Scientist: The target is a right-handed beta helix domain-containing protein from unclassified Methylococcaceae, possibly a single domain of it. Where does the nanobody sit?

Colleague: On a patch of strands and loops with a small helical stretch. All structures and binding effects here are computed predictions, with nothing measured in a laboratory.

Scientist: The target sequence is: MYELTVSGDIEIYGYEIAIDDLKGINVQDSYIGRNLIVESNAVRNINLAYNQVGKNIIVKRNDTIASMWVEGNTAGNRVVCKGNIPVPTNNKANFAPKGVEGQCADLI

The starting nanobody is: QLQLVESGGGLVQAGGSLRLSCTASGSGYAMGWFRQGPGKEREFVAVITWDGGRTYYVDSVKGRFTISRDNAKNTLYLQMNSLKSEDTAVYYCAAIRPRPTGHFYWGKGTRVTVSS

A model of the two together, with the target as the first chain:
Amino acid sequence: MYELTVSGDIEIYGYEIAIDDLKGINVQDSYIGRNLIVESNAVRNINLAYNQVGKNIIVKRNDTIASMWVEGNTAGNRVVCKGNIPVPTNNKANFAPKGVEGQCADLI
Amino acid sequence: QLQLVESGGGLVQAGGSLRLSCTASGSGYAMGWFRQGPGKEREFVAVITWDGGRTYYVDSVKGRFTISRDNAKNTLYLQMNSLKSEDTAVYYCAAIRPRPTGHFYWGKGTRVTVSS
Repeated sequence: MYELTVSGDIEIYGYEIAIDDLKGINVQDSYIGRNLIVESNAVRNINLAYNQVGKNIIVKRNDTIASMWVEGNTAGNRVVCKGNIPVPTNNKANFAPKGVEGQCADLI
Repeated sequence: QLQLVESGGGLVQAGGSLRLSCTASGSGYAMGWFRQGPGKEREFVAVITWDGGRTYYVDSVKGRFTISRDNAKNTLYLQMNSLKSEDTAVYYCAAIRPRPTGHFYWGKGTRVTVSS
């Protein structure tokens, strides 16, 4: 997903390496009017970068082989990262007025 | 540029075994095997993390194939047991590039033919 505008939620859920041919998850440079929810995925990589999200960014219980990036995002409420392997990382700060929390707490 | 050199392909009868190897010119990559059968698109077979701690397989090979690595030798392995005619393919070694995401280094492949 690249340079998208969505008025509601985006929910990415339940991808499995054994079924989904080692695909990656990429949400970049996008506007999401409500929540961005990425949870319970086993994929090659996750890249959530430079998005504007109206409410929450929620990244939970994901497992990646190569990389997990949560960087440069602006959330209207919170960024919450929990139970991911590996721990998410960044080169650019994330911003959320109600907190950047859990595994992503230092990505500010 | 990472270089990947596969070996171990050949002709084998159904029910037989082969061990594929792939030597990498560098280290620190998650690595895997893909295959392309006659008239088919290339498909994922197995992948292993850089430290060897986690492995994943396509369902059709689970229990029959084992991916492993020896980081001292920069070598990736695929032990293939209980081979079936459906396993006939060119097998490609791959290393996952951390950046840009979605890119691989590829070997040139090794042919496996399973006869009935």

Numbering is sequential along each chain, with no antibody scheme. What does swapping in p.Ala30Ile and p.Ile96Gln do to the binder?

Colleague: The predicted effect is negative. Binder Ala30 originally rests against target Ile65, and binder Ile96 against target Arg44 and Ala66. The variant has no reliable placement. Added bulk at 30 or polarity at 96 could be responsible. The start remains our working design.

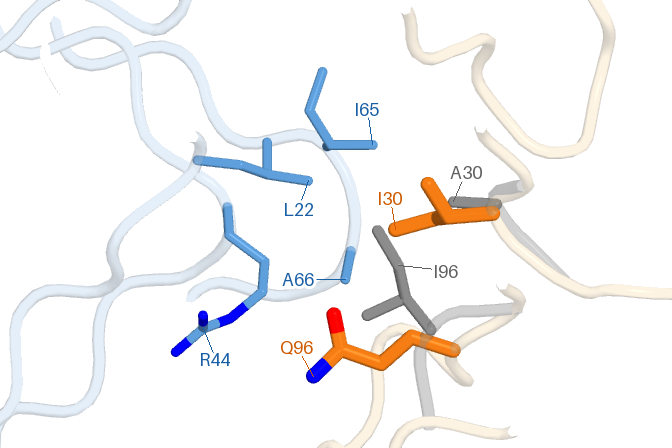
Swaps p.Ala30Ile and p.Ile96Gln on the earlier pose, with old side chains gray, new ones orange, and target Leu22, Arg44, Ile65 and Ala66 blue. Here and below, any dashes link polar atoms that lie close in one sampled model; the text counts only contacts that most of the models share.

Scientist: And p.Ile96Pro alone?

Colleague: That is expected to hurt, so isoleucine stays. The pose becomes uncertain, perhaps because proline restricts the backbone and cannot reproduce the packing against target Arg44 and Ala66.

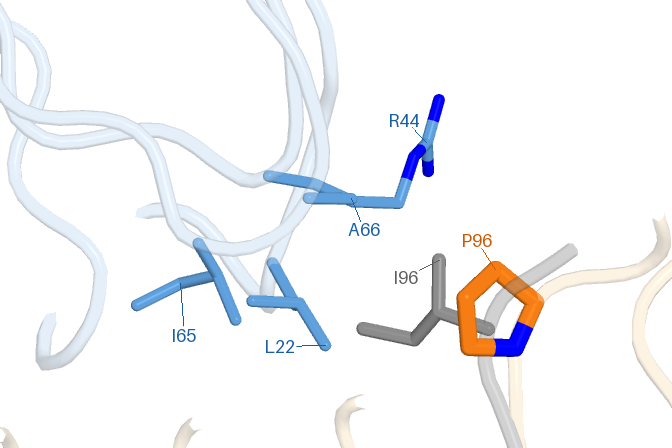
Swap p.Ile96Pro on the earlier pose, near target Arg44 and Ala66.

Scientist: What about p.Arg99Gly?

Colleague: The predicted effect is strongly positive, and this becomes the working design. Arginine lies against target Trp69 and forms a salt bridge with target Glu71. Glycine trades those for a backbone hydrogen bond to target Ser67. Binder Pro98 and Pro100 gain backbone bonds to target Trp69 and Asn45, respectively, and binder Ala30 reaches target Ala66. A flexible residue with no side chain probably lets the loop settle against the strands.

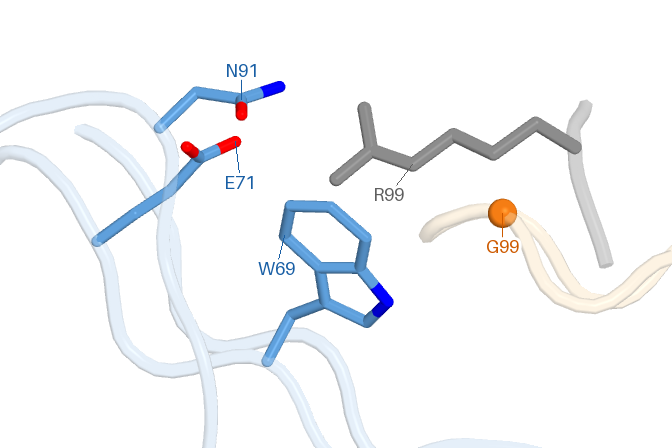
Swap p.Arg99Gly with target Trp69, Glu71 and Asn91.

Scientist: Suppose we combine p.Gly99Met and p.Phe104Asp?

Colleague: That pair is predicted to be very harmful and is dropped. Methionine touches target Trp69 but loses the bond to target Ser67. Aspartate forms a salt bridge with target Arg44, replacing phenylalanine's packing on target Leu22 and Arg44. Packing on target Ala66 and Asp21 also goes. The new contacts apparently cannot repay these losses.

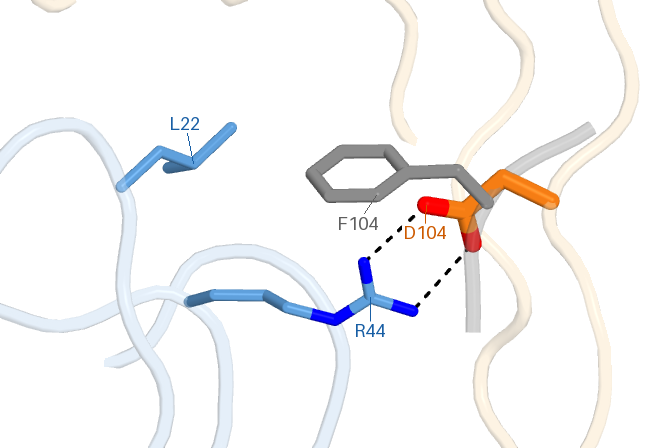
Swap p.Phe104Asp beside target Leu22 and Arg44.

Scientist: How do p.Tyr56Ala and p.Thr101Asn fare?

Colleague: They are expected to hurt badly, so neither is kept. Binder Tyr56 covers target Ile17 and Ile65 and hydrogen-bonds to target Asp63, while the backbone of binder Thr101 bonds to target Asn45. No dependable pose remains. Losing the ring is a plausible cause, though the swaps are not separated.

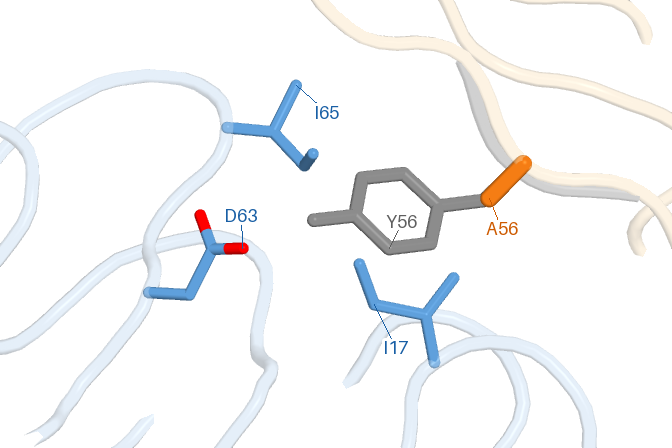
Swap p.Tyr56Ala on the earlier pose, with target Ile17, Asp63 and Ile65.

Scientist: What happens with p.Gly99Trp and p.Pro100Trp?

Colleague: The predicted effect is strongly negative, leaving the working design unchanged. Both original residues make backbone bonds, and the proline also fits against target Asn47 and Trp69. The variant cannot be placed reliably; two large rings may crowd this close approach.

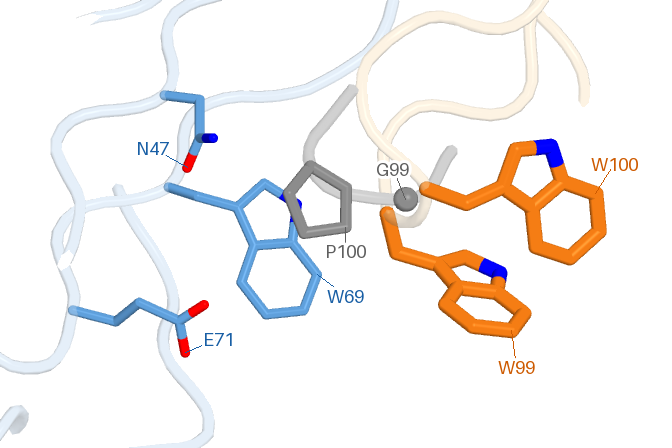
Swaps p.Gly99Trp and p.Pro100Trp on the earlier pose, near target Asn47, Trp69 and Glu71.

Scientist: And p.Pro98Val?

Colleague: It is predicted to be very harmful, so proline stays. The backbone bond to target Trp69 gives way to a glancing contact with target Ala66, and binder Phe44 loses its packing on target Asp21 and Leu22. Proline may hold a loop shape that seats the wider interface.

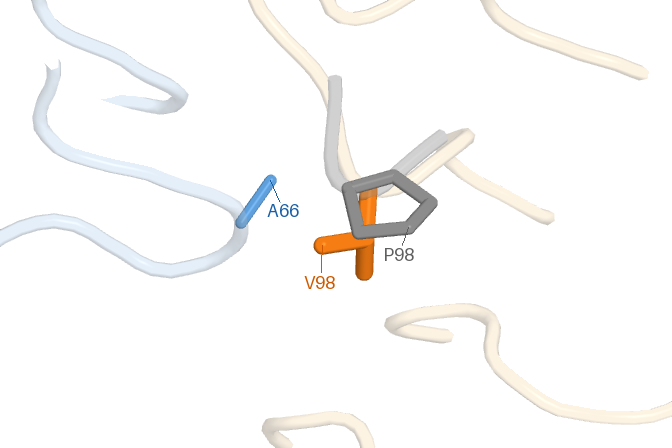
Swap p.Pro98Val beside target Ala66.

Scientist: What of p.Val47Tyr with p.Ile96Trp?

Colleague: That variant is expected to hurt considerably and is set aside. Binder Val47 nestles against target Leu22 and Ile65, and binder Ile96 against target Arg44 and Ala66. With aromatics at both positions the pose is unresolved, suggesting too little room at one or both.

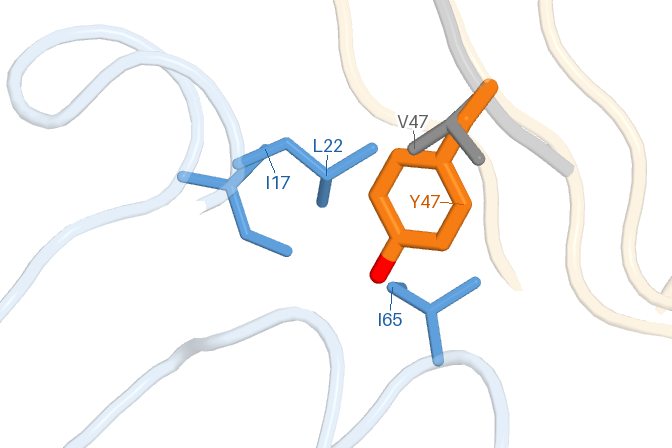
Swap p.Val47Tyr on the earlier pose, with target Ile17, Leu22 and Ile65.

Scientist: How about p.Pro100Tyr by itself?

Colleague: Its predicted effect is strongly negative, and we keep proline. No trustworthy pose emerges. Tyrosine probably cannot mimic the compact ring against target Asn47 and Trp69 while preserving the backbone bond to target Asn45.

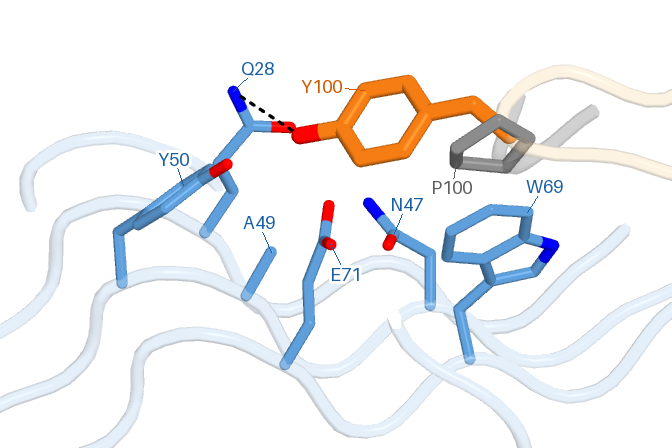
Swap p.Pro100Tyr among target residues including Asn47, Tyr50 and Trp69.

Scientist: And p.Thr49Met?

Colleague: This swap is predicted to be very harmful and is left out. Threonine sits against target Ile65, whereas the methionine variant has no clear placement. The longer side chain may not fit.

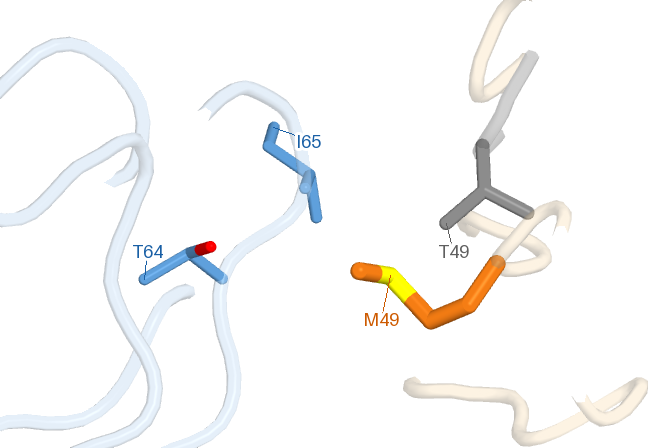
Swap p.Thr49Met near target Thr64 and Ile65.

Scientist: What does p.Phe104Leu do?

Colleague: It is predicted to be harmless but offers no gain, so phenylalanine stays. Leucine retains contact with target Arg44 but not target Leu22. Binder Ile96 picks up target Ile65, while binder Pro98 loses its bond to target Trp69. A smaller hydrophobic side chain seems adequate here.

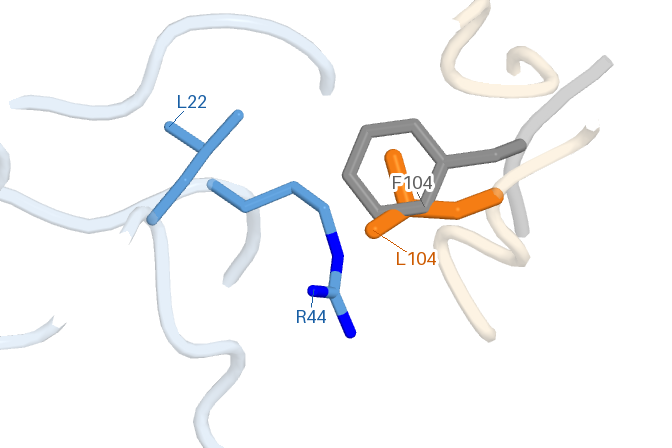
Swap p.Phe104Leu with target Leu22 and Arg44.

Scientist: What about p.Ile96Tyr plus p.Pro100Asp?

Colleague: Together they are expected to hurt severely, and neither carries forward. The original residues supply packing on target Arg44, Ala66, Asn47 and Trp69, and the variant lacks a convincing pose. Bulk at 96, or charge and lost rigidity at 100, could explain it.

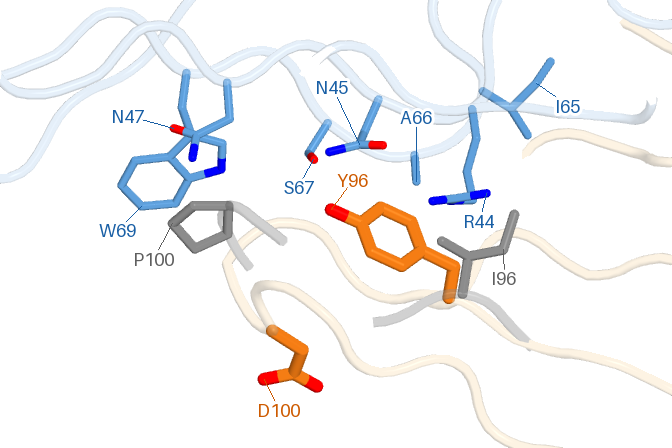
Swaps p.Ile96Tyr and p.Pro100Asp on the earlier pose, near target Arg44, Asn47, Ala66 and Trp69.

Scientist: And p.Thr49Asn with p.His103Asp?

Colleague: That pair is predicted to be helpful, and both join Gly99 in the working design. Asparagine keeps threonine's contact with target Ile65, and neither residue at 103 steadily touches the target. Binder Arg54 gains packing on target Ile65, while binder Pro98 loses its bond to target Trp69. These contacts do not clearly explain the gain or show which swap supplies it.

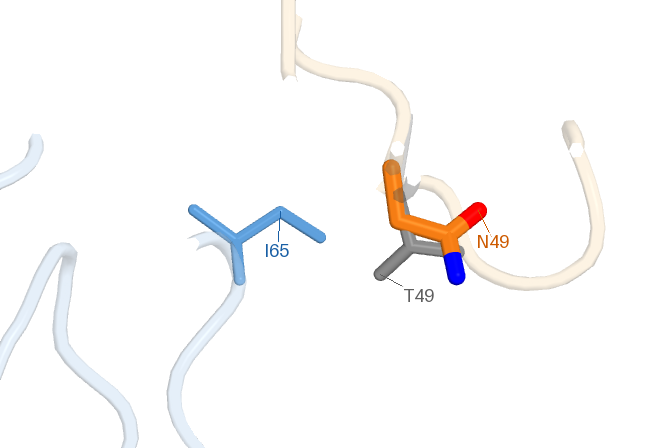
Swap p.Thr49Asn beside target Ile65.

Scientist: How does p.Gly102Ala compare?

Colleague: The predicted effect is neutral, so glycine remains. Alanine preserves the backbone bond to target Arg44 and adds packing on target Arg44 and Asn45. A methyl group apparently fits without adding much.

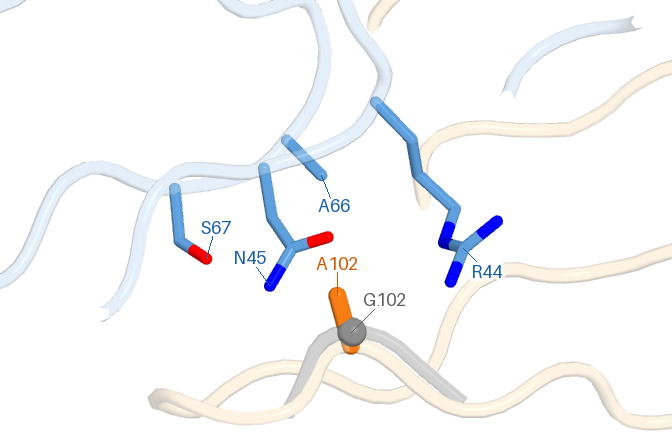
Swap p.Gly102Ala with target Arg44, Asn45, Ala66 and Ser67.

Scientist: What if p.Pro100Tyr comes with p.Gly102Gln?

Colleague: The combination is expected to hurt greatly and is discarded. Tyrosine meets target Asn26, giving up proline's contacts. Glutamine keeps the backbone bond to target Arg44 and adds a hydrogen bond to the backbone of target Gly24. Binder Arg97 and Asp103 gain backbone bonds to target Arg44, but binder Gly99 and Thr101 lose theirs to target Ser67 and Asn45. The loop seems to shift off the strands.

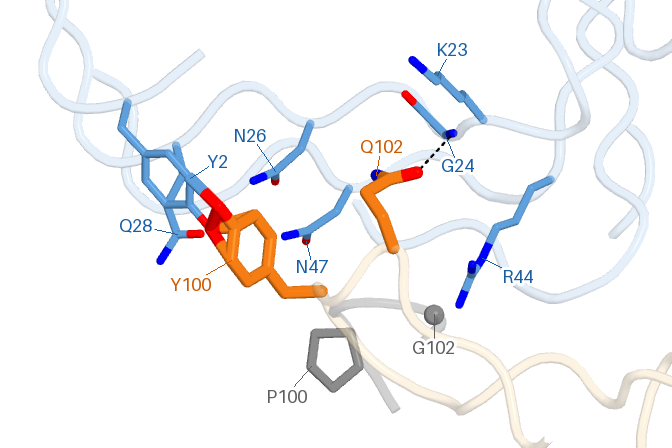
Swaps p.Pro100Tyr and p.Gly102Gln, with the old binder laid onto the new pose, near target Gly24, Asn26, Arg44 and Asn47.

Scientist: And p.Arg54Glu with p.Tyr56Gln?

Colleague: The predicted effect is strongly negative, so both originals stay. Binder Arg54 forms a salt bridge with target Asp63 and bonds to the backbone of target Thr64, while binder Tyr56 also bonds to that aspartate. The variant's pose is uncertain. Glutamate may repel the aspartate, and glutamine lacks the ring that covers target Ile17 and Ile65.

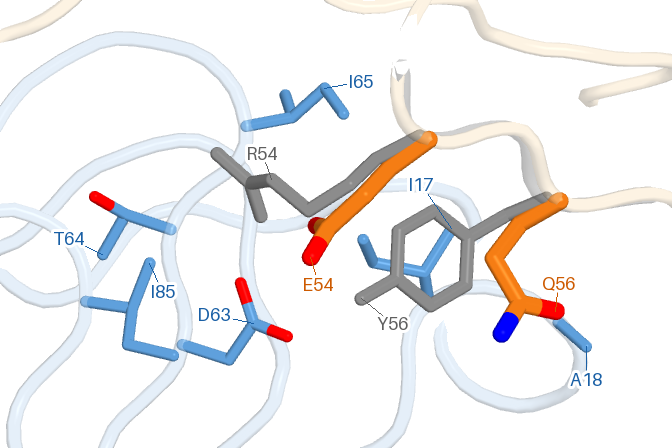
Swaps p.Arg54Glu and p.Tyr56Gln on the earlier pose, near target Ile17, Asp63, Thr64 and Ile65.

Scientist: What does p.Arg97Asp do?

Colleague: It is expected to help and enters the working design. Arginine has no steady target contact, and aspartate only grazes target Ser67. However, neighboring binder Pro98 gains backbone bonds to target Ser67 and Trp69, so the benefit may come indirectly, through loop shape.

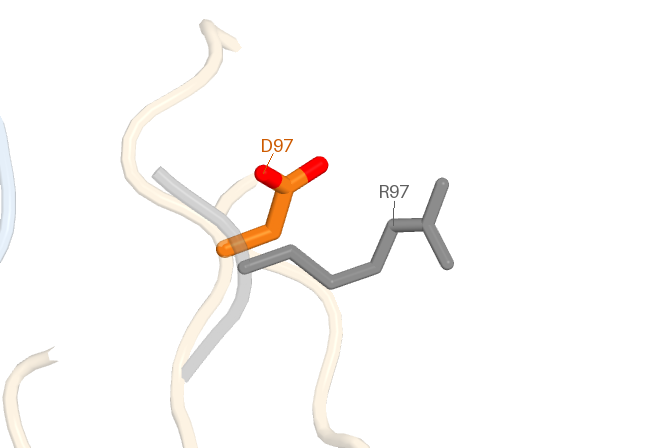
Swap p.Arg97Asp, with no target residue close enough to be drawn.

Scientist: Which design is best overall?

Colleague: The one carrying p.Thr49Asn, p.Arg97Asp, p.Arg99Gly and p.His103Asp. Relative to the start, the predicted effect is strongly positive, and the interface is modelled with confidence.

Its sequence is: QLQLVESGGGLVQAGGSLRLSCTASGSGYAMGWFRQGPGKEREFVAVINWDGGRTYYVDSVKGRFTISRDNAKNTLYLQMNSLKSEDTAVYYCAAIDPGPTGDFYWGKGTRVTVSS

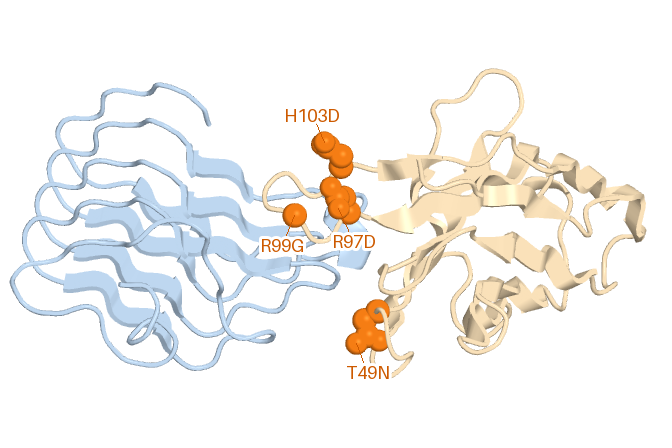
The final complex, with the target pale blue, the binder pale orange, and side chains that differ from the start as orange spheres.

Scientist: So what does this target want from a binder?

Colleague: The predictions favor a loop at binder positions 98 to 102 whose backbone hydrogen-bonds to target Arg44, Asn45, Ser67 and Trp69. It does best with prolines at 98 and 100, glycine at 99, and aspartate over arginine at neighboring 97. Glycine or alanine suits 102.

They also favor hydrophobic cover for target Ile17, Leu22, Ile65 and Ala66, supplied by binder Ala30, Phe34, Phe44, Val47, Tyr56 and Ile96. Binder Arg54 and Tyr56 provide polar partners for target Asp63. A short polar side chain suits binder position 49, and phenylalanine or leucine suits 104.

The clearest things to avoid in the binder are methionine at 49, proline at 96, valine at 98, arginine at 99 and tyrosine at 100. Paired swaps also caution against aromatics at 47 or 96 and against stripping away the partners of target Asp63. Here, a close backbone fit appears to be worth more than an extra salt bridge.